Biochemist: The target is a PIN domain-containing protein from Verrucomicrobiota, possibly just one domain of it: MSYWDTSAPVKLYVMEADSAQFQGLTARGVPLVIARIARYEAHAAFRRRETEGSLPPGETAVLLPDILTDIAAGKIVVQADDAEVEKRFGEVMERCHSQTPPVFVRTNDALHIASALVAGEKEFVTADGRQHAAAVLMRLAVLP

The starting design is a 63-residue minibinder: SYEEEFKEVFKEQEEVQKEYFKIEKESKEKGDTPESREKMDELWREYRKLNRKLKRLFFKMQQ

Predicted complex (target, then binder):
């Protein structure tokens, strides 16, 4: 399987300049793993795009059920938030903050990285460059 | 095969995206028209249709 932070699976549902890049990664047929918070983040990501005008009015009400249906059907696997995720989160925070210069990872970014580590996934798919440094520090292979 | 079908649908979707962004760029330069807005809405719906098809193929390939 391959771990996808929320910025990446959103690209499978929206038409943006880099959407084809993420869509092409699914040509391998490798199942996706996401964090539990990805449901909330996808909702926010669609709604923000709608507000900014990069999605048609009302499109969040279509896209959000679409991704939630895929999750409910088990076609997108969710890594549970558990004690192991919390433990790995602490390790991510310590590793990032102890760098010179420090990597000030955001809470949700560290949750994604921790979730990928607990899921045992080595591939970390993201459209967000801010997570790149933290993911590399935790020895994840960042895609694309 | 599912992989071959995926490649064909993906190529079709890329063409829809290219046309959408071409019209969007022209609209920013020359102003929106009802015709350009209607065409962009049509292309968005086609893009979404192809997305659903690519998603179905993706899940079939996971077997």
């Amino acid at each position: 399987m391959s771990y996808w932070d929320t910025s990446a699976p959103v690209k499978l549902y929206v038409m943006e300049a880099d959407s084809a890049q993420f869509q092409g990664l699914t040509a391998r047929g490798v199942p996706l793993v996401i964090a539990r918070i990805a449901r909330y983040e996808a909702h926010a990501a669609f709604r923000r795009r709608e507000t900014e005008g990069s999605l048609p009015p009302g499109e969040t009400a279509v896209l959000l059920p679409d991704i939630l249906t895929d999750i409910a059907a088990g076609k997108i696997v969710v890594q549970a938030d558990d004690a192991e995720v919390e433990k790995r989160f602490g390790e991510v925070m310590e590793r990032c903050h102890s760098q010179t210069p420090p990597v000030f990872v955001r809470t949700n970014d560290a949750l994604h990285i921790a979730s990928a580590l607990v899921a045992g996934e080595k591939e970390f798919v993201t459209a967000d460059g801010r997570q790149h440094a933290a993911a590399v520090l935790m020895r994840l292979a960042v895609l694309p | 095969s599912y992989e071959e079908e995926f490649k064909e649908v993906f190529k079709e979707q890329e063409e829809v995206q290219k046309e959408y962004f071409k019209i969007e760029k022209e609209s920013k330069e020359k102003g929106d028209t009802p015709e350009s807005r209607e065409k962009m809405d049509e292309l968005w719906r086609e893009y979404r249709k192809l997305n659903r098809k690519l998603k179905r193929l993706f899940f079939k390939m996971q077997q």

Where does it sit?

Structural biologist: Two binder helices lie across the target. Helix 1 covers the target's M15 to A27, while helix 2 also reaches its acidic E59, D66 and D70 and the loop around G29. All structures and binding effects here come from computation, not measurement.

Biochemist: Binder K55, in helix 2, forms a salt bridge with target D70. Could K55->R weaken the interaction?

Structural biologist: Unlikely; it is predicted to strengthen it. Arginine pairs with both D66 and D70 on the target, hydrogen-bonds to the L12 backbone and rests against Y13. Its broad guanidinium group probably spans partners that lysine cannot. This becomes the current lead.

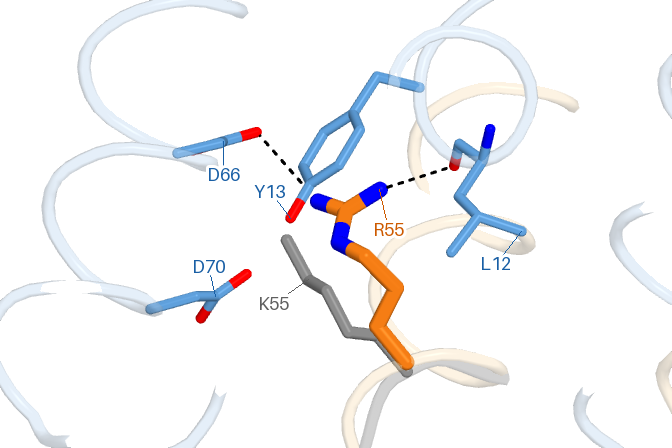
K55->R near target L12, Y13, D66 and D70, with the old side chain gray, the new one orange and target residues blue. In every panel, a dashed line is a polar contact in that particular model; the text follows the consensus of the predictions, so the two can differ.

Biochemist: In helix 2, Y47 touches target M15, and F59 lies against target D70, K75 and I76. Is binding lost with Y47->F + F59->H?

Structural biologist: Yes, predicted binding declines. F47 touches target Y13, V14 and M15, but H59 retains only K75, and binder R55 lets go of target L12 and Y13. Thinner packing at 59 may contribute, though either replacement could be responsible.

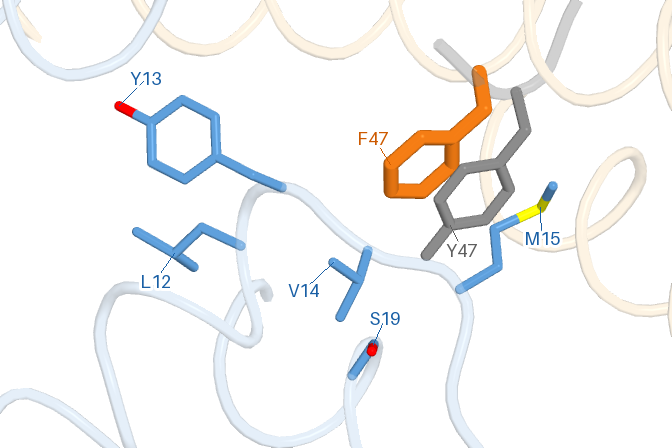
Y47->F beside target Y13, V14 and M15.

Biochemist: Q17, in helix 1, touches target M15 and hydrogen-bonds to the E16 backbone. M61, ending helix 2, covers target A27 and G29. Estimate whether Q17->R + M61->T improves, impairs or maintains binding.

Structural biologist: It likely impairs it severely. R17 keeps target M15 but loses the backbone bond, while T61 trades its packing for a hydrogen bond to the G29 backbone. Both losses are plausible causes.

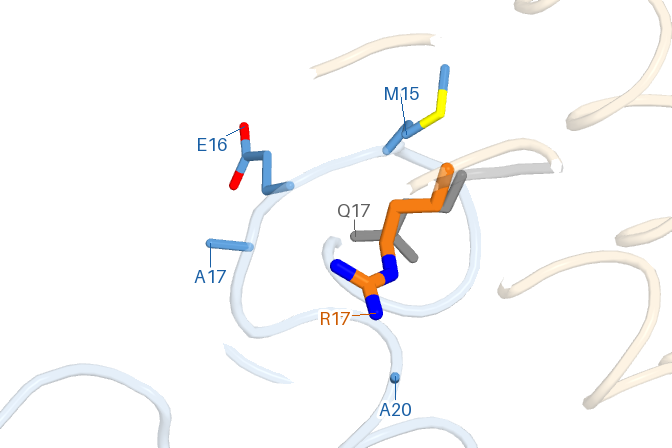
Q17->R beside target M15, E16 and A20.

Biochemist: W44, in helix 2, contacts target M15, L55 and P56 and hydrogen-bonds to E59. Does W44->F give the target a stronger partner than the current lead?

Structural biologist: No, an equivalent one in the predictions, so the lead stands. Phenylalanine still meets target M15, P56 and E59, without the hydrogen bond. A smaller ring apparently suffices.

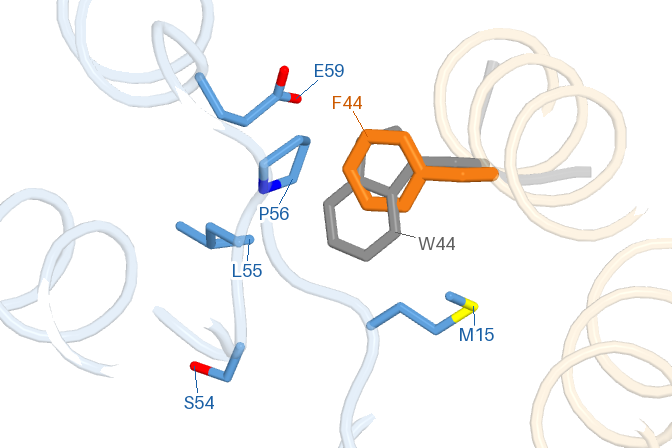
W44->F beside target M15, P56 and E59.

Biochemist: Y20, in helix 1, rests on target M15, and Q62, at the tip of helix 2, on target G29 and P31. Where does Y20->R + Q62->E land relative to the current lead?

Structural biologist: Far below it in predicted binding, and the binder shifts. R20 leaves target M15 for the G53 backbone, while E62 hydrogen-bonds to T26 and the A27 and G29 backbones. Binder F6 slips off target T26 and A27. The new polar bonds seem a poor exchange for the lost packing.

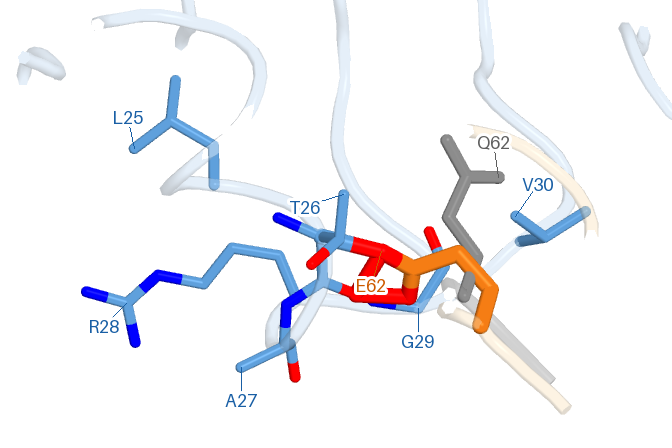
Q62->E near target T26, A27, G29 and V30, with the old binder laid onto the new pose.

Biochemist: W44 still sits between target M15 and E59, and N51, midway along helix 2, hydrogen-bonds to target Q23. Is W44->Y + N51->Q expected to keep, gain or lose binding?

Structural biologist: It is likely to gain, and becomes the current lead. Y44 touches target P56 and preserves the bond to E59. Q51 hydrogen-bonds to the target backbone at K11, L12 and V14 and lies against L12 and Y13. Glutamine's extra methylene plausibly brings that backbone within reach, but neither replacement is assessed alone.

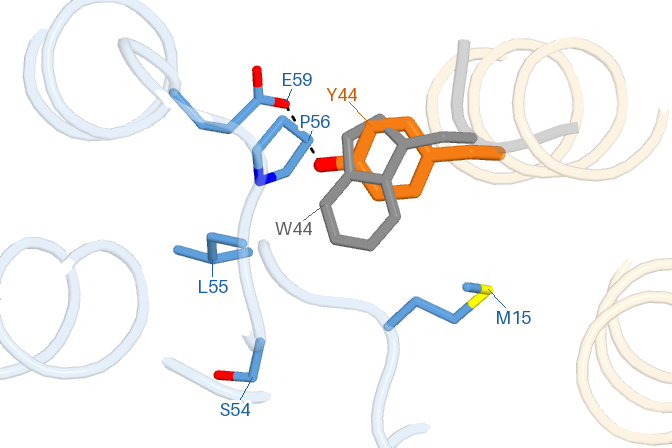
W44->Y beside target M15, P56 and E59.

Biochemist: F21, in helix 1, touches target E16. F58, in helix 2, covers target T26, G29, V30 and L32. Could F21->L + F58->L weaken the interaction?

Structural biologist: Yes, it likely weakens it greatly. L21 finds no lasting contact, L58 keeps only target T26 and V30, and binder F6 loses its hold as well. Leucine may be unable to cover what one or both flat rings do.

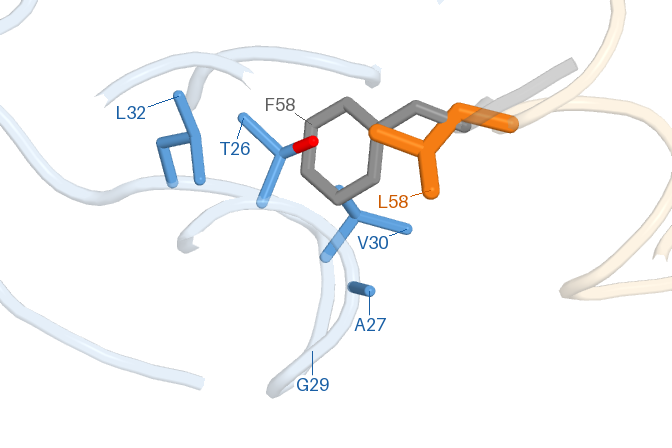
F58->L beside target T26, G29, V30 and L32.

Biochemist: Q62 now touches target P31. Is binding lost with Q62->V?

Structural biologist: No, it is predicted to be preserved, and the lead is unchanged. Valine rests against target G29 and P31, suggesting that the amide is dispensable at this edge.

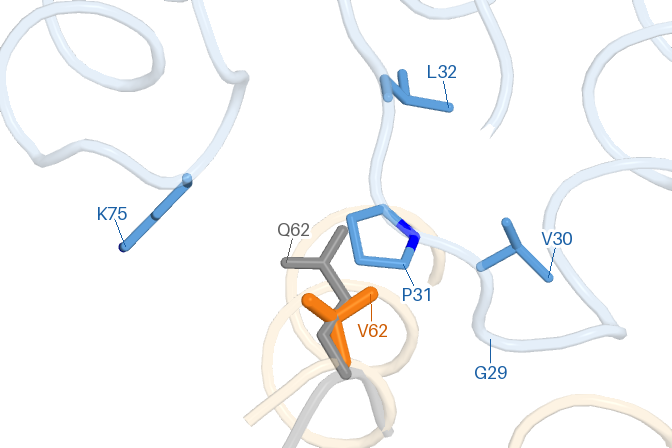
Q62->V beside target G29 and P31.

Biochemist: In helix 1, F6 lies on target Q23, T26 and A27, and Q17 holds target M15 and the E16 backbone. Do you estimate that F6->D + Q17->L improves, impairs or maintains binding?

Structural biologist: It likely impairs it badly. D6 has no stable partner. L17 touches target M15 and A20, but its side chain cannot hydrogen-bond. Losing an aromatic anchor, a backbone bond or both could explain the drop.

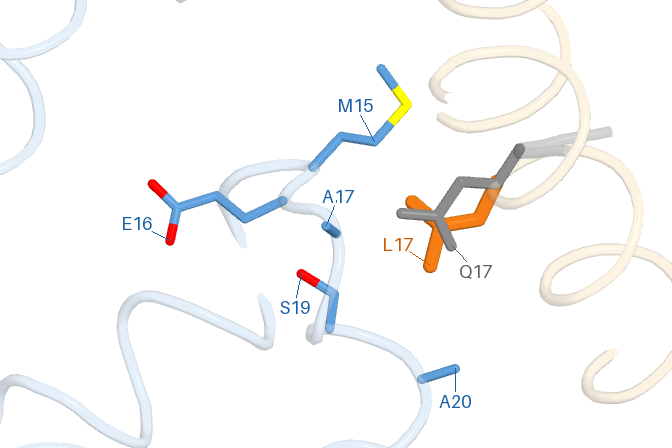
Q17->L beside target M15, E16 and A20.

Biochemist: F10, in helix 1, covers target A20, Q23 and G24. Does F10->W make a stronger partner?

Structural biologist: No, the model suggests an equivalent one, so the lead stays. Tryptophan keeps target Q23 and G24 and hydrogen-bonds to the A20 backbone. This shallow surface seems to accept extra bulk without rewarding it.

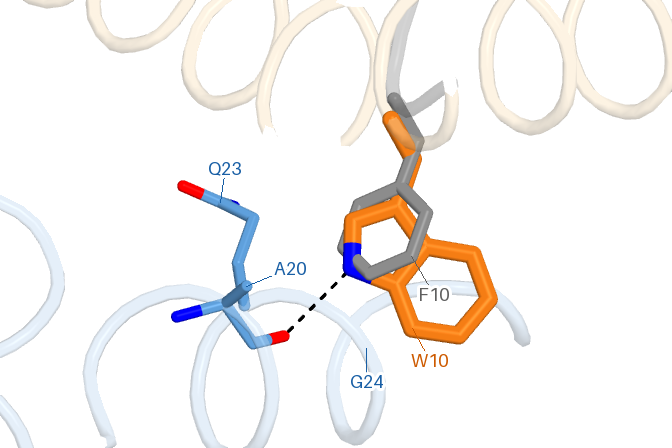
F10->W beside target A20, Q23 and G24.

Biochemist: Q51 holds the target backbone around L12, and L54, a turn further along, touches target Q23. Where does Q51->D + L54->M land?

Structural biologist: Far below the current lead, by prediction. M54 keeps target Q23. D51 bonds to Q23 too, but abandons the backbone and brings negative charge close to target D66. Short reach and repulsion are my suspects, although methionine may contribute.

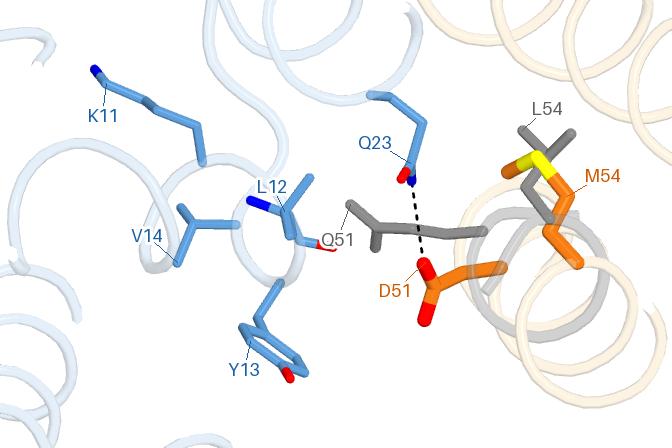
Q51->D + L54->M near target K11, L12, V14 and Q23.

Biochemist: Back to F10, over target A20, Q23 and G24. Should F10->I keep, gain or lose binding?

Structural biologist: It is likely to keep it, without displacing the lead. Isoleucine retains target A20 and Q23, while binder K7 and E14 pick up target A27 and A20. A ring appears unnecessary here.

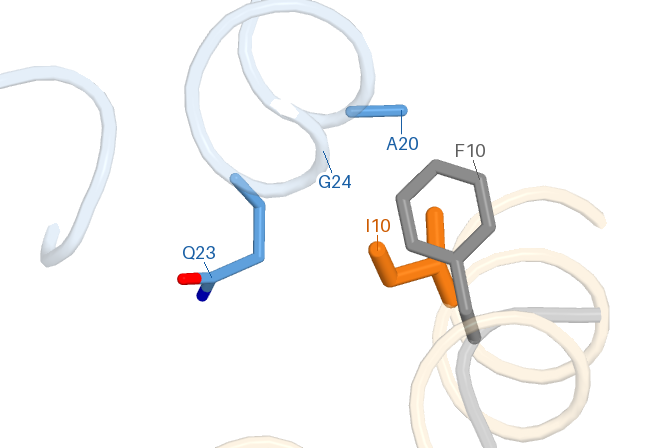
F10->I beside target A20, Q23 and G24.

Biochemist: F58 covers target T26, G29, V30 and L32. Could F58->H weaken the interaction?

Structural biologist: Unlikely; predicted binding stays similar, and the lead remains. Histidine contacts target T26, G29 and L32 and hydrogen-bonds to the V30 backbone. Given the design containing leucine, a flat ring may matter more here than hydrophobicity.

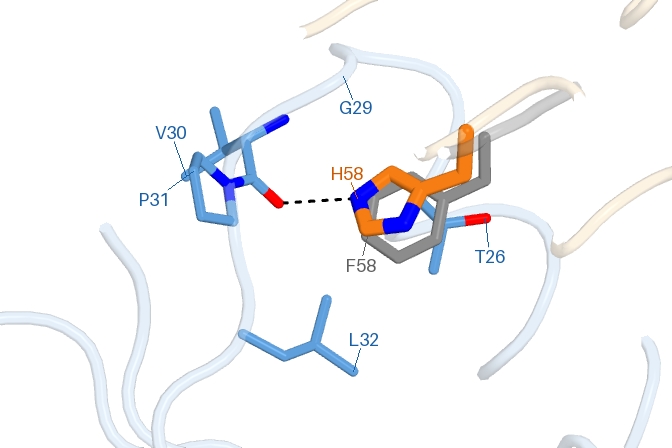
F58->H beside target T26, G29, V30 and L32.

Biochemist: Y47 rests on target M15, and Q62 on target P31. Is binding lost with Y47->R + Q62->E?

Structural biologist: Yes, predicted binding falls steeply. The model cannot place this binder reliably, so contacts offer no explanation. Glutamate at 62 has now appeared in two poor designs, though never alone.

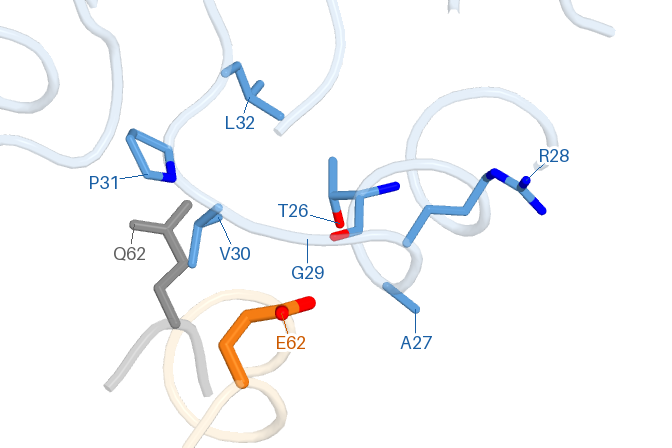
Q62->E with target residues T26 through L32.

Biochemist: Q51 and R55 both contact target L12 and Y13, and R55 also pairs with target D66 and D70. What is your estimate for Q51->W + R55->S: improved, impaired or maintained?

Structural biologist: Likely much impaired. W51 keeps a bond to the target's L12 backbone and leans on Y13 and D66. S55 hydrogen-bonds to target D70, but the salt bridges are gone. A short, neutral side chain probably suits this acidic patch poorly, and tryptophan's bulk may also cost something.

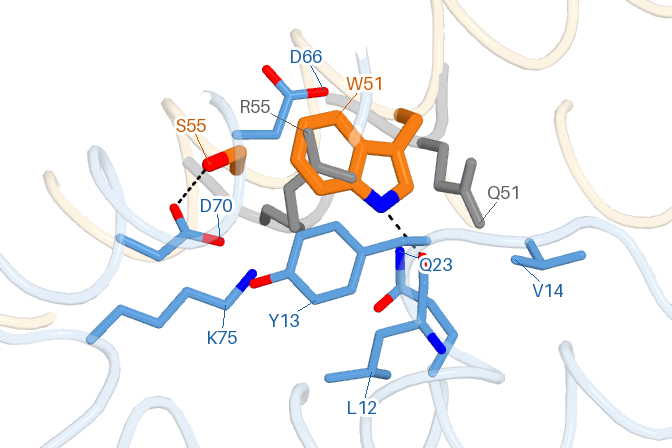
Q51->W + R55->S near target L12, Y13, D66 and D70.

Biochemist: F10 lies on target A20, Q23 and G24, and F59 on target D70, K75 and I76. Does F10->L + F59->Y give a stronger partner?

Structural biologist: Yes, a stronger one is predicted, and it becomes the current lead. L10 keeps target A20 and Q23, much as isoleucine does. Y59 hydrogen-bonds to target D70 and contacts A73 and K75. Since other replacements at 10 change little, the added hydroxyl is an appealing explanation, but its effect is not isolated.

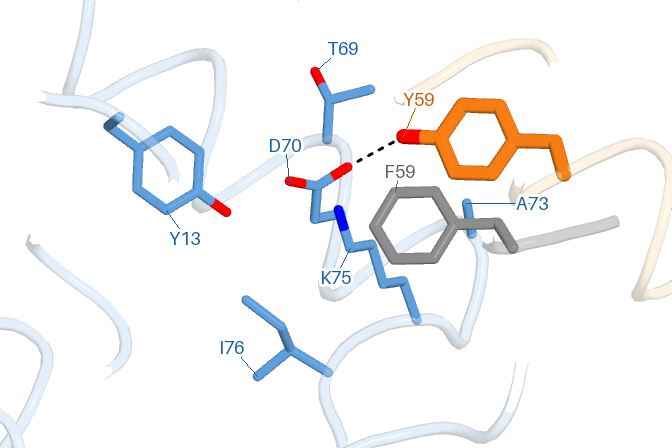
F59->Y beside target D70, A73, K75 and I76.

Biochemist: E3, early in helix 1, touches target R28, and L54 touches target Q23. Where does E3->F + L54->F land?

Structural biologist: Far below the current lead in the predictions. F3 only grazes target A27. F54 contacts target L12 and Q23, while binder F6, K7 and L10 each lose some packing. The larger ring at 54 may push helix 1 away, or removing an acid near target R28 may hurt.

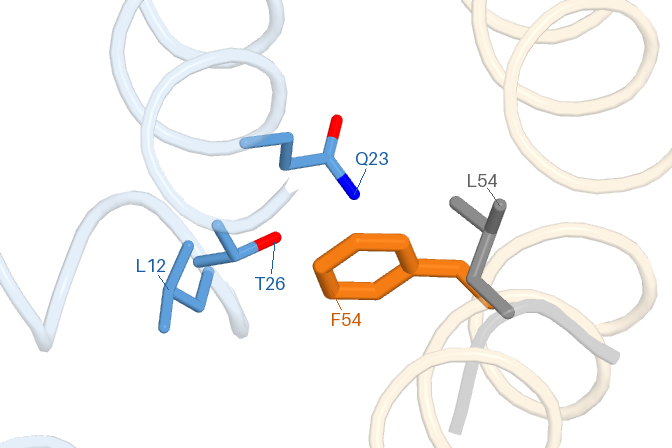
L54->F beside target L12, Q23 and T26.

Biochemist: Which design is best overall?

Structural biologist: The one carrying F10->L + W44->Y + N51->Q + K55->R + F59->Y. It is predicted to bind far better than the start, with a confidently modelled interface: SYEEEFKEVLKEQEEVQKEYFKIEKESKEKGDTPESREKMDELYREYRKLQRKLRRLFYKMQQ

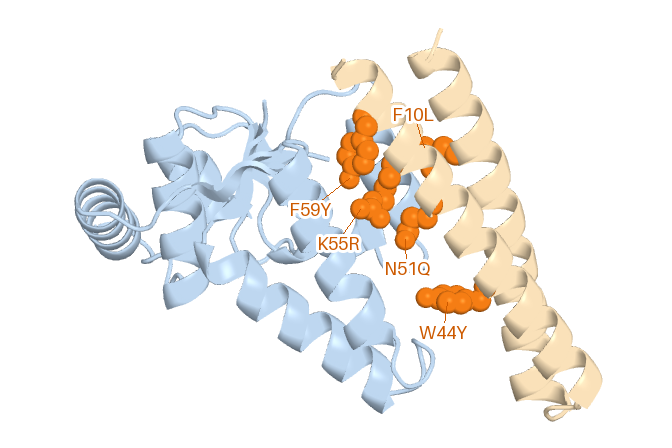
The whole final complex, with the target pale blue, the binder pale orange and side chains that differ from the start as orange spheres.

Biochemist: What does this target want from a binder?

Structural biologist: The predictions favor a long, polar core on helix 2: arginines at 48 and 55 facing the target's E59, D66 and D70, and glutamine at 51 reaching its backbone around L12. Tyrosines at 44 and 59 flank that core, combining packing with hydrogen bonds to target acids.

Around it, the favored designs keep binder Y20, F21 and Y47 on target M15, Q17 bonded to the target's E16 backbone, and F6, L54 and M61 along the target's Q23 to G29. Position 58 suits a flat ring, either phenylalanine or histidine. Position 10 accepts varied hydrophobic side chains, 44 tolerates different aromatics, and 62 takes glutamine or valine.

The predictions discourage acids at 6, 51 or 62, arginine in place of the rings at 20 or 47, and leucine at 21 or 58. They also disfavor shortening 55 or 61, histidine at 59, extra bulk at 54 and giving up the backbone bond at 17. These warnings all come from paired replacements, so each marks a suspect whose individual cost is unknown.